# Changes to a minibinder against acyl-coenzyme A thioesterase 13

Target, acyl-coenzyme A thioesterase 13 isoform X2 from Schizophora: MFKVTGGGDGRCIGEFRVAKSHLNAAGTLHGGFIATIVDHVTSYALMSTDSHPGTSVDLRVSYMSPAKESDDVIVDATTLKVGKSLAFIDCVLRKKSDGTIIAKGGQTKYVNFKK

Starting binder, 72 residues: SEEAERIARLRRFLREFKRQMAEMKEEYERLARSGSEEDRELAELLKSDYEDLRDFLGEDVIRSLEEILARH

Predicted starting complex, target first:
């Protein structure tokens, strides 16, 4: 379960608690799940502007520290730029307990759709 | 105050999120009724994107924002 705690105007900030279903075989937060979080929360950040939600051009994640079951994770996505064709959004995941960066990433989205 | 401004931003966020989800749904429904096969194929892709955004965390986003705003 994900809870929005802040955002708007191109930003989406929320948090979730790491559950057993989010873990890889080593017992840490699965890198694929982190990438899915980055993909979706950056899209939600973009949707808080008046840009089209678009489609992904690229998705980037650098994994920096593990997280374990029951860790609270802060997800903070910020729209950096919305151009005519491309939008750029960053995202950081941190442990709530001490601010340790779990991962940094973002995505570039194609947003030039007719309305 | 800072809290009042935070709540105002979250209210705008919820309004815009709901508007964007509704417009995305209208977009793929329009394309699905087109005579063009390209438009119908795009409609299916946009429908899939809409459902994914809604189902992964989108309902949680709406629910959590509504809970915050109901207290204010």
């Amino acid at each position: 379960m994900f809870k929005v705690t802040g955002g708007g105007d191109g930003r989406c900030i929320g948090e979730f608690r790491v559950a057993k279903s989010h873990l890889n075989a080593a017992g840490t937060l699965h890198g694929g799940f982190i990438a899915t979080i980055v993909d979706h929360v950056t899209s939600y950040a973009l949707m808080s502007t008046d840009s089209h939600p678009g489609t992904s051009v690229d998705l980037r994640v650098s994994y920096m520290s593990p997280a374990k079951e029951s860790d609270d994770v802060i997800v903070d996505a910020t729209t950096l730029k919305v151009g005519k064709s491309l939008a750029f959004i960053d995202c950081v995941l941190r442990k709530k307990s001490d601010g340790t960066i779990i991962a940094k990433g973002g995505q570039t989205k194609y947003v030039n759709f007719k309305k | 105050s800072e809290e009042a401004e935070r709540i105002a931003r979250l209210r705008r966020f919820l309004r815009e999120f709901k508007r964007q989800m509704a417009e995305m749904k209208e977009e793929y429904e329009r394309l699905a009724r087109s005579g063009s096969e390209e438009d119908r194929e795009l409609a299916e892709l946009l429908k899939s994107d809409y459902e994914d955004l809604r189902d992964f965390l989108g309902e949680d986003v709406i629910r959590s924002l509504e809970e915050i705003l109901a207290r204010h």

The site centred on a target helix carrying F33, H40, Y44 and M47. Binder helix 1 ran from the glycine-rich loop around target D9, past M47, to the loop spanning target T49 to P53. Binder helix 2 covered target F33 to Y44 and reached F2 and V4 near the target's N-terminus.

None of these binders was made or assayed, so all structures and binding effects are predictions. Below, target residues are marked as such, and all others belong to the binder.

## 1. R9F and E16Q

With R9F and E16Q introduced, binding was predicted to weaken greatly against the starting design. F9 rested on target G7, which R9 had only grazed, and Q16 traded packing on target S48 and T49 for a hydrogen bond to the latter's backbone. R12 lost its salt bridge to target D9, and F13 came away from target G7 and G8. Neither change could be blamed alone.

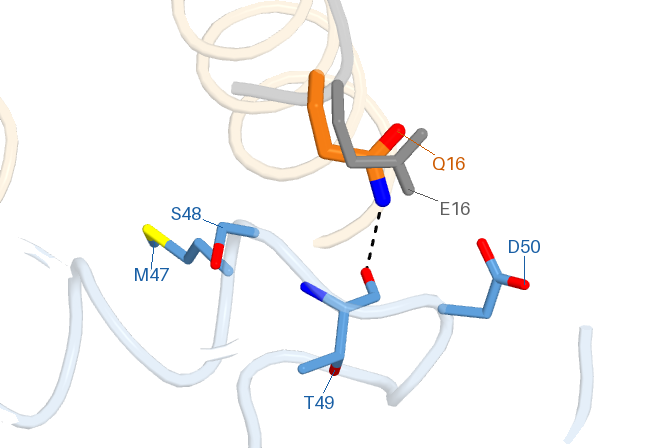
E16Q beside target M47, S48, T49 and D50, with the old side chain gray, the new one orange and target residues blue. Here and below, any dashes link polar atoms that lie close in one sampled model; some don't hold up in repeat predictions, and the text doesn't count them.

## 2. R9Q

The R9Q variant was modelled as about as effective a binder as the starting design, which was kept. Arginine had skimmed target G7, G8 and D9, and glutamine skimmed only the first. The salt bridge from R12 to target D9 disappeared again, suggesting that neither it nor R9 was essential.

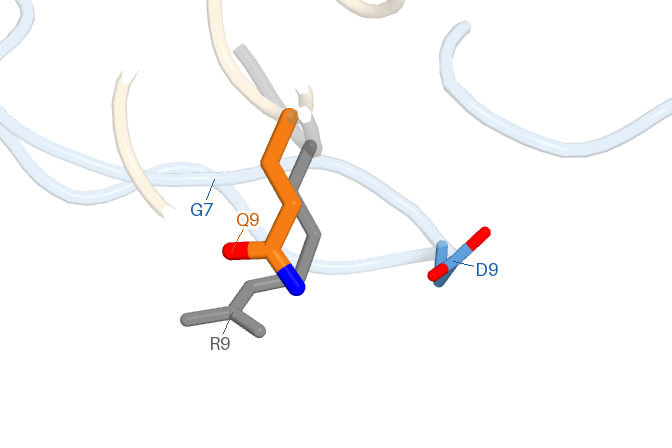
R9Q near target G7 and D9.

## 3. Q20P

Q20P left predicted affinity far below that of the best design so far. Q20 had lain against target M47 and hydrogen-bonded to the backbone of target T49 and S51. Proline touched target D50 and S51 but could donate no such bonds, and it probably strained helix 1. A new salt bridge from R19 to target D50 did not compensate.

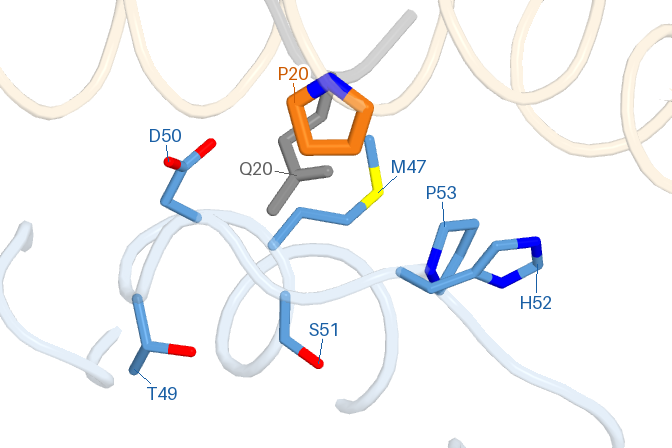
Q20P with target M47 and the loop from T49 to P53.

## 4. E27D and D52T

With E27D and D52T, the computed grip on the target was much looser than before. D27 still hydrogen-bonded to target H52, while position 52 now bonded to target H40 through its backbone. L57 gained packing but lost its backbone bond to target Y44. These modest shifts did not explain so large a drop.

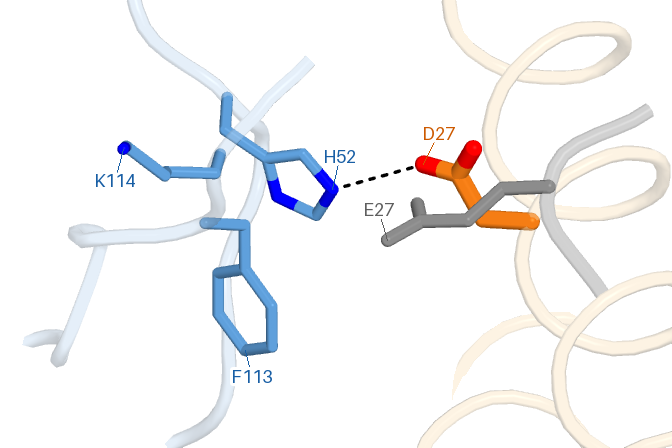
E27D with target H52, F113 and K114.

## 5. L53F and L57I

Making L53F and L57I was expected to compromise binding. In helix 2, F53 spread beyond target Y44 to target H40, S43 and M47, and I57 added target M1 and H40. However, both positions lost their backbone hydrogen bonds to target Y44, and E27 lost its bond to target H52. The broader packing may have come at the price of polar fit.

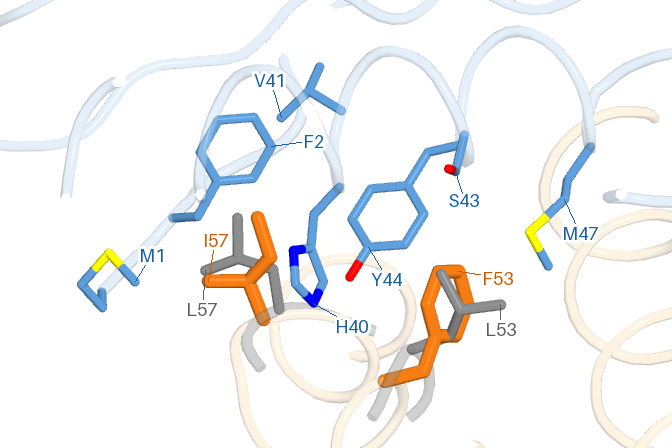
L53F and L57I among target M1, F2, H40, S43, Y44 and M47.

## 6. I68N

According to the model, I68N probably impaired recognition of the target. Both side chains only brushed target V4, so the local contacts explained little, although R6 lost its bond to the backbone of target T5. Asparagine is polar and a poor helix former, and it may have unsettled the end of helix 2.

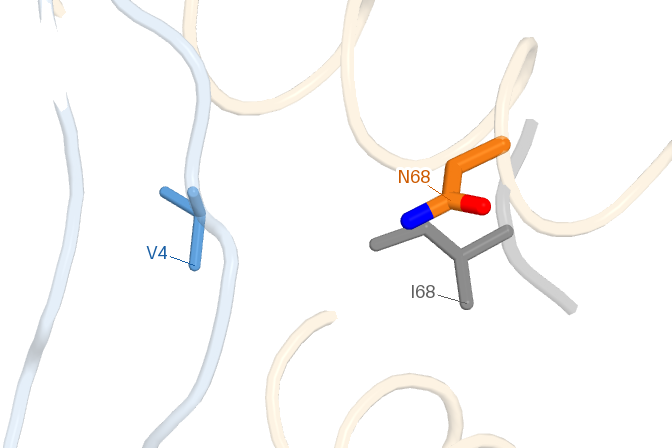
I68N near target V4.

## 7. F17W and F56W

Introducing F17W and F56W was predicted to weaken binding. W17 kept the same partners, target Y44 and M47. W56 held on to target F33, T36 and H40 but lost target I37, and the L57 backbone bond to target Y44 also went. At least one of the larger rings seemed to fit less well than phenylalanine.

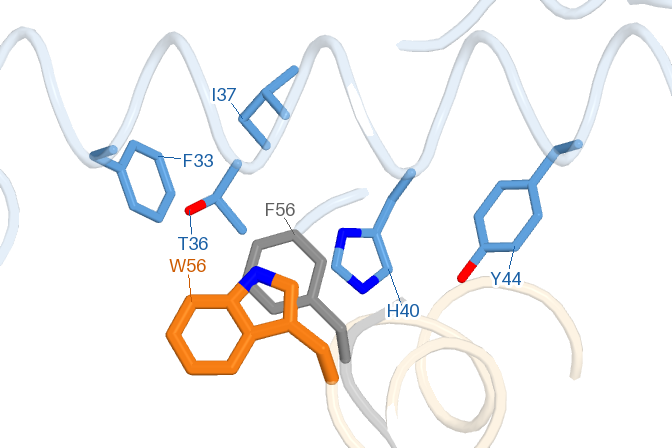
F56W with target F33, T36, I37, H40 and Y44.

## 8. R6A

As a variant of the best design so far, R6A was computed to bind about equally well, and it was not carried forward. Alanine gave up the hydrogen bond to the backbone of target T5 and found no lasting partner. That bond was probably worth little, as is common where water can replace the donor.

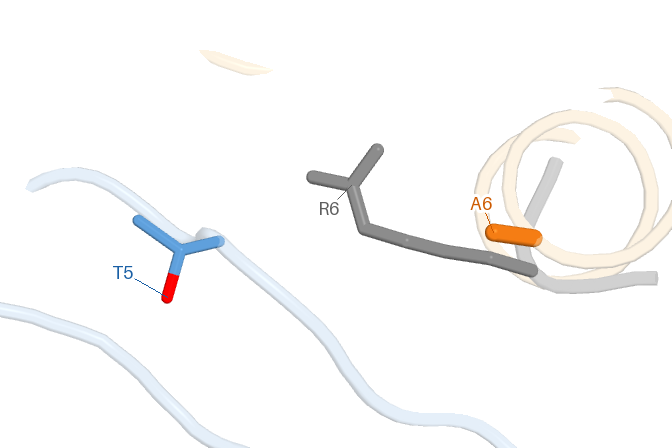
R6A near target T5.

## 9. L57I and G58L

For L57I with G58L, predicted affinity was sharply diminished. L57 had packed against target F2 and Y44, and both original residues had bonded to that tyrosine through their backbones. The variant could not be placed reliably, so its contacts were unknown. Glycine allows close approaches and backbone shapes that leucine resists, which may have mattered, though L57I could also have contributed.

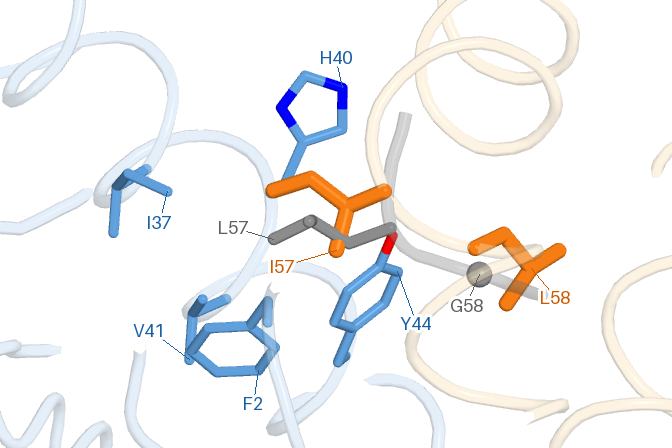
L57I and G58L with target F2, I37, H40, V41 and Y44.

## 10. F13Q and D49L

The modelled hold of the F13Q and D49L variant was far looser, and no dependable binding arrangement emerged. F13 had nestled among target V4, G7, G8, C12 and S48, whereas D49 had scarcely reached target T55. Loss of the ring was the likelier cause, since glycines leave an open surface on which a flat side chain can lie, but the changes were not separated.

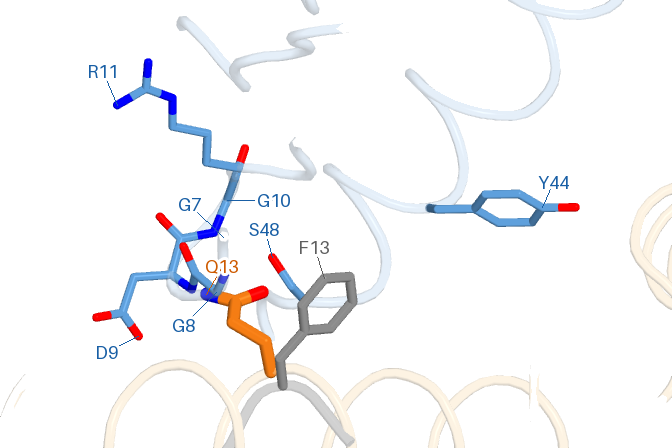
F13Q, with the variant laid onto the earlier design's pose, near target G7 to R11, Y44 and S48.

## 11. M24L and D60F

Were M24L and D60F made, binding would be expected to suffer. M24 had rested on target P53, while L24 only grazed target H52 and P53. D60 had both packed against target F2 and hydrogen-bonded to its backbone; F60 did neither and leaned on target M1. A contact with the very end of the chain may have been a poor exchange.

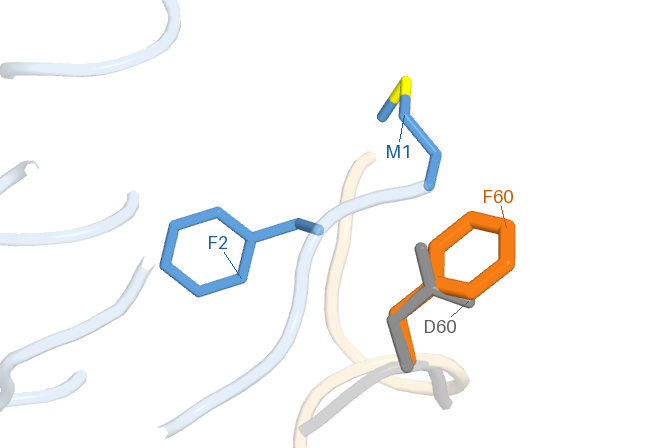
D60F beside target M1 and F2.

## 12. L53F and F56N

In the model, L53F with F56N probably made recognition of the target poorer. F53 again reached target H40, S43, Y44 and M47, and the backbone bonds from positions 53 and 57 to that tyrosine were again missing. The small, polar N56 touched only target H40. Uncovering target F33, T36 and I37 plausibly cost hydrophobic burial.

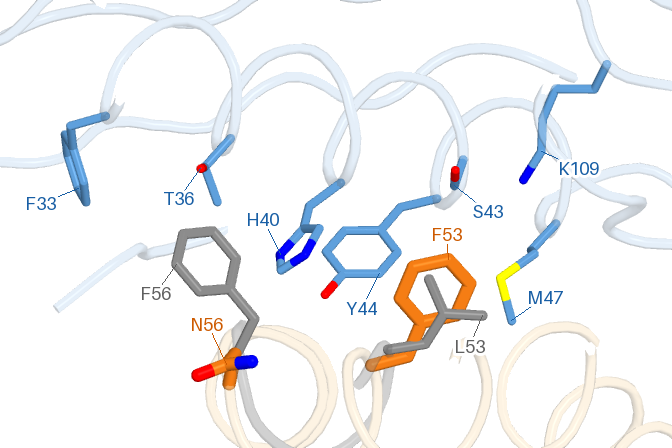
L53F and F56N among target F33, T36, H40, S43, Y44 and M47.

## 13. E16R

With E16R introduced, binding was predicted to improve, and this variant became the best design so far. R16 kept the packing on target S48 and T49, bonded to the backbone of that serine, and formed salt bridges with target D9 and D50. R19 also paired with target D50, and Q20 gained contacts with target D50 and P53. Replacing a negative charge with a positive one between two target aspartates was the likely benefit.

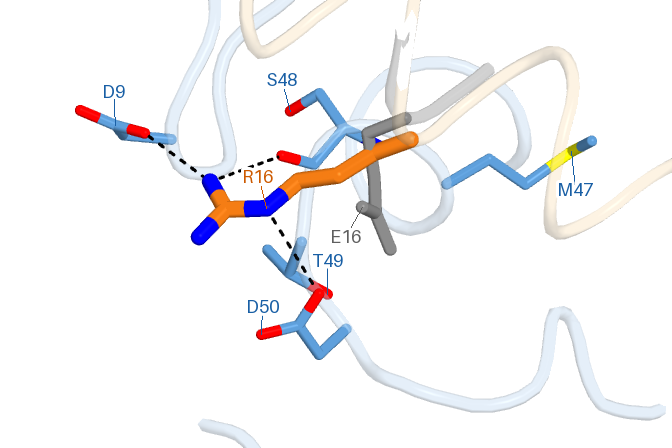
E16R with target D9, M47, S48, T49 and D50.

## 14. F56W

Added to the design carrying E16R, F56W gave a much weaker predicted binder. Tryptophan again kept target F33, T36 and H40 and lost target I37, while Q20 and D60 each lost a bond to the target backbone. Here the change stood alone, suggesting that this patch suited the shape of phenylalanine better than a bulkier ring.

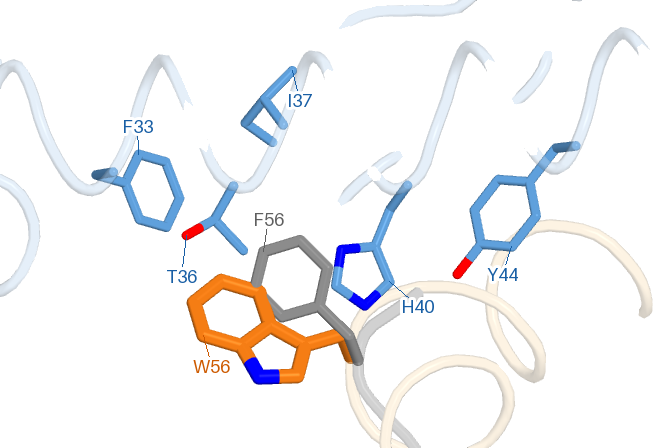
F56W beside target F33, T36, I37, H40 and Y44.

## 15. L10F and F13L

L10F with F13L put computed affinity far below that of the best design so far. L10 had covered target G6, and F13 had covered target G7, G8, C12 and S48. The variant had no trustworthy pose from which to read new contacts. Swapping the two residues preserved overall hydrophobicity, so the placement of the ring appeared to matter.

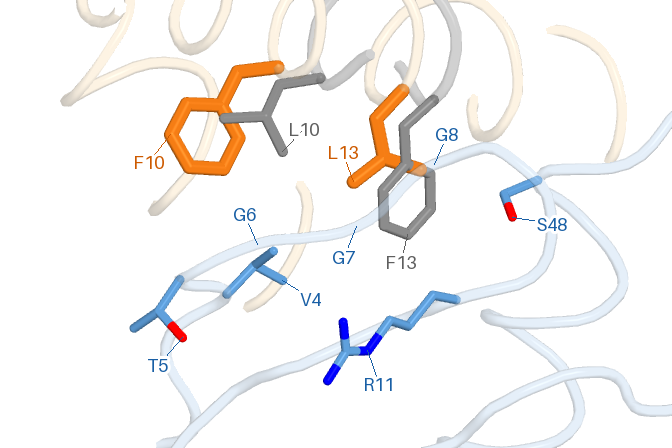
L10F and F13L with target V4 to G8, R11 and S48.

## 16. F13E and D60K

The F13E and D60K variant's predicted grip was much looser than before, and its position on the target was uncertain. F13E put an acid where a ring had lain on the glycine-rich loop, close to target D9. D60K removed a carboxylate that in this design bonded to the backbone of target M1 and F2. Either could have been damaging.

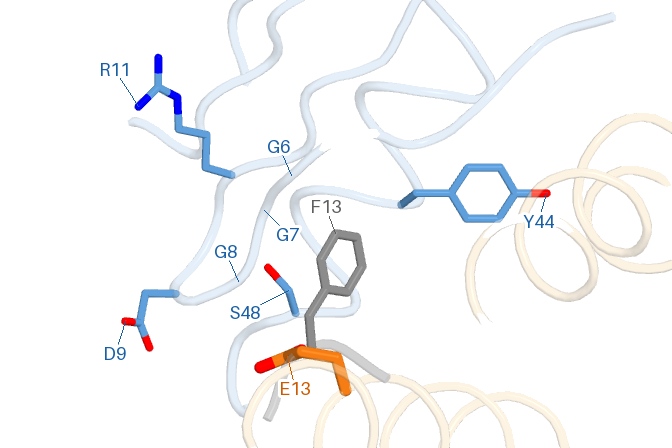
F13E with target G6 to D9, R11, Y44 and S48.

## 17. M24L and L65I

Making M24L and L65I was expected to improve binding, and both joined E16R in the best design so far. L24 only brushed target H52 and P53, where methionine had packed on the proline, and I65 lay against target V4 as leucine had. L53 gained target M47, but Q20 and S64 lost some packing. The contacts did not clearly explain the gain or assign it to either change.

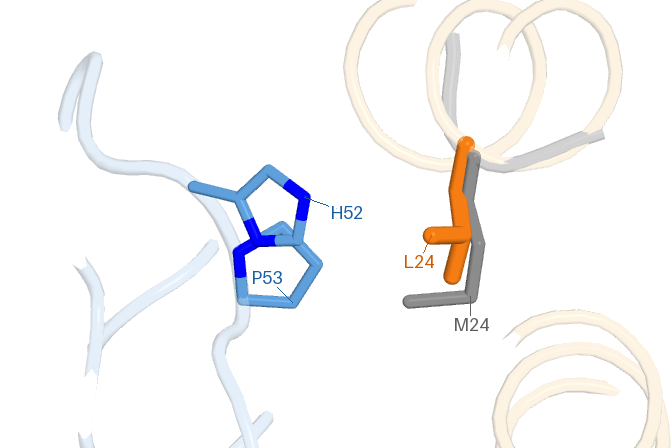
M24L near target H52 and P53.

## 18. D52S and L53F

Per the model, D52S with L53F probably enhanced recognition of the target, and both were carried forward. D52 by now hardly reached target H40, whereas S52 hydrogen-bonded to it. F53 added target S43 to the existing packing on target Y44 and M47, and L24 and L42 settled against target P53 and F113, respectively.

Unlike in variants 5 and 12, F53 kept its backbone bond to target Y44. Its value may depend on its neighbours, with F56 and L57 intact here, but its share of the gain could not be separated from that of S52.

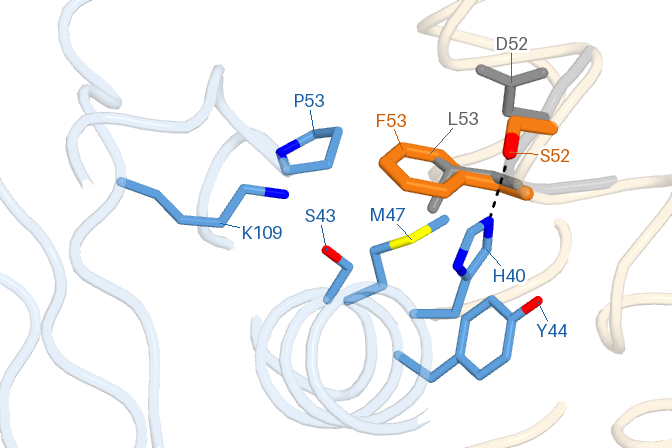
D52S and L53F with target H40, S43, Y44 and M47.

## 19. R9P and E27D

Once R9P and E27D were introduced, binding was predicted to weaken. P9 skimmed target G7, G8 and D9 as arginine had, but proline may have distorted helix 1. The shorter D27 kept the hydrogen bond to target H52 and lost the packing against it. Neither change was kept.

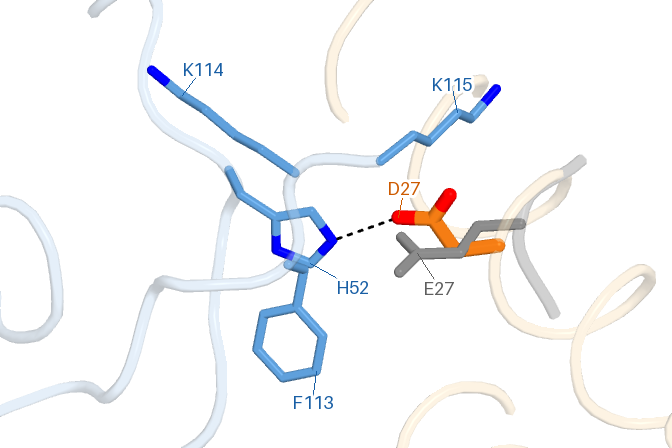
E27D with target H52, F113, K114 and K115.

## The final design and what the target wants

The best design overall carried E16R, M24L, D52S, L53F and L65I. It was predicted to bind far better than the start, and its interface was modelled with confidence.

Final sequence: SEEAERIARLRRFLRRFKRQMAELKEEYERLARSGSEEDRELAELLKSDYESFRDFLGEDVIRSIEEILARH

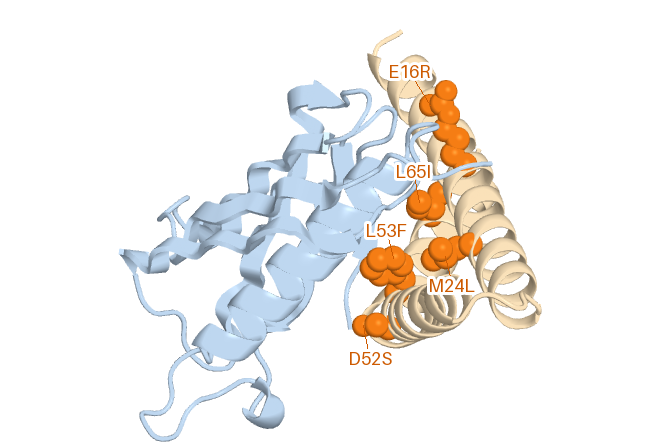
The whole final complex, with the target pale blue, the binder pale orange and the side chains that differ from the start as orange spheres.

The predictions favored a closely fitted hydrophobic centre. F17, M21, F53, L57 and V61 gathered around target Y44 and M47, flanked by F13 on the glycine-rich loop and F56 on target F33, T36, I37 and H40. Every variant that replaced either flanking phenylalanine fared worse, although only F56W was tried alone.

Around that centre, the predictions favored arginine at 16 between target D9 and D50, and glutamine at 20 to bond with the target's loop backbone. The best design also had glutamate at 27 for target H52, serine at 52 for target H40, aspartate at 60 for the backbone of target F2, and aliphatic side chains at 24 and 65 for target P53 and V4. Evidence for these, as for F53, came only from paired changes.

Position 6 tolerated alanine and position 9 glutamine. The predictions went against tryptophan at 56, asparagine at 68, and variants that put proline in helix 1 or altered L57 and G58 beside target Y44. Added bulk at 53 was favored only in the variant that preserved the backbone hydrogen bonds to that tyrosine.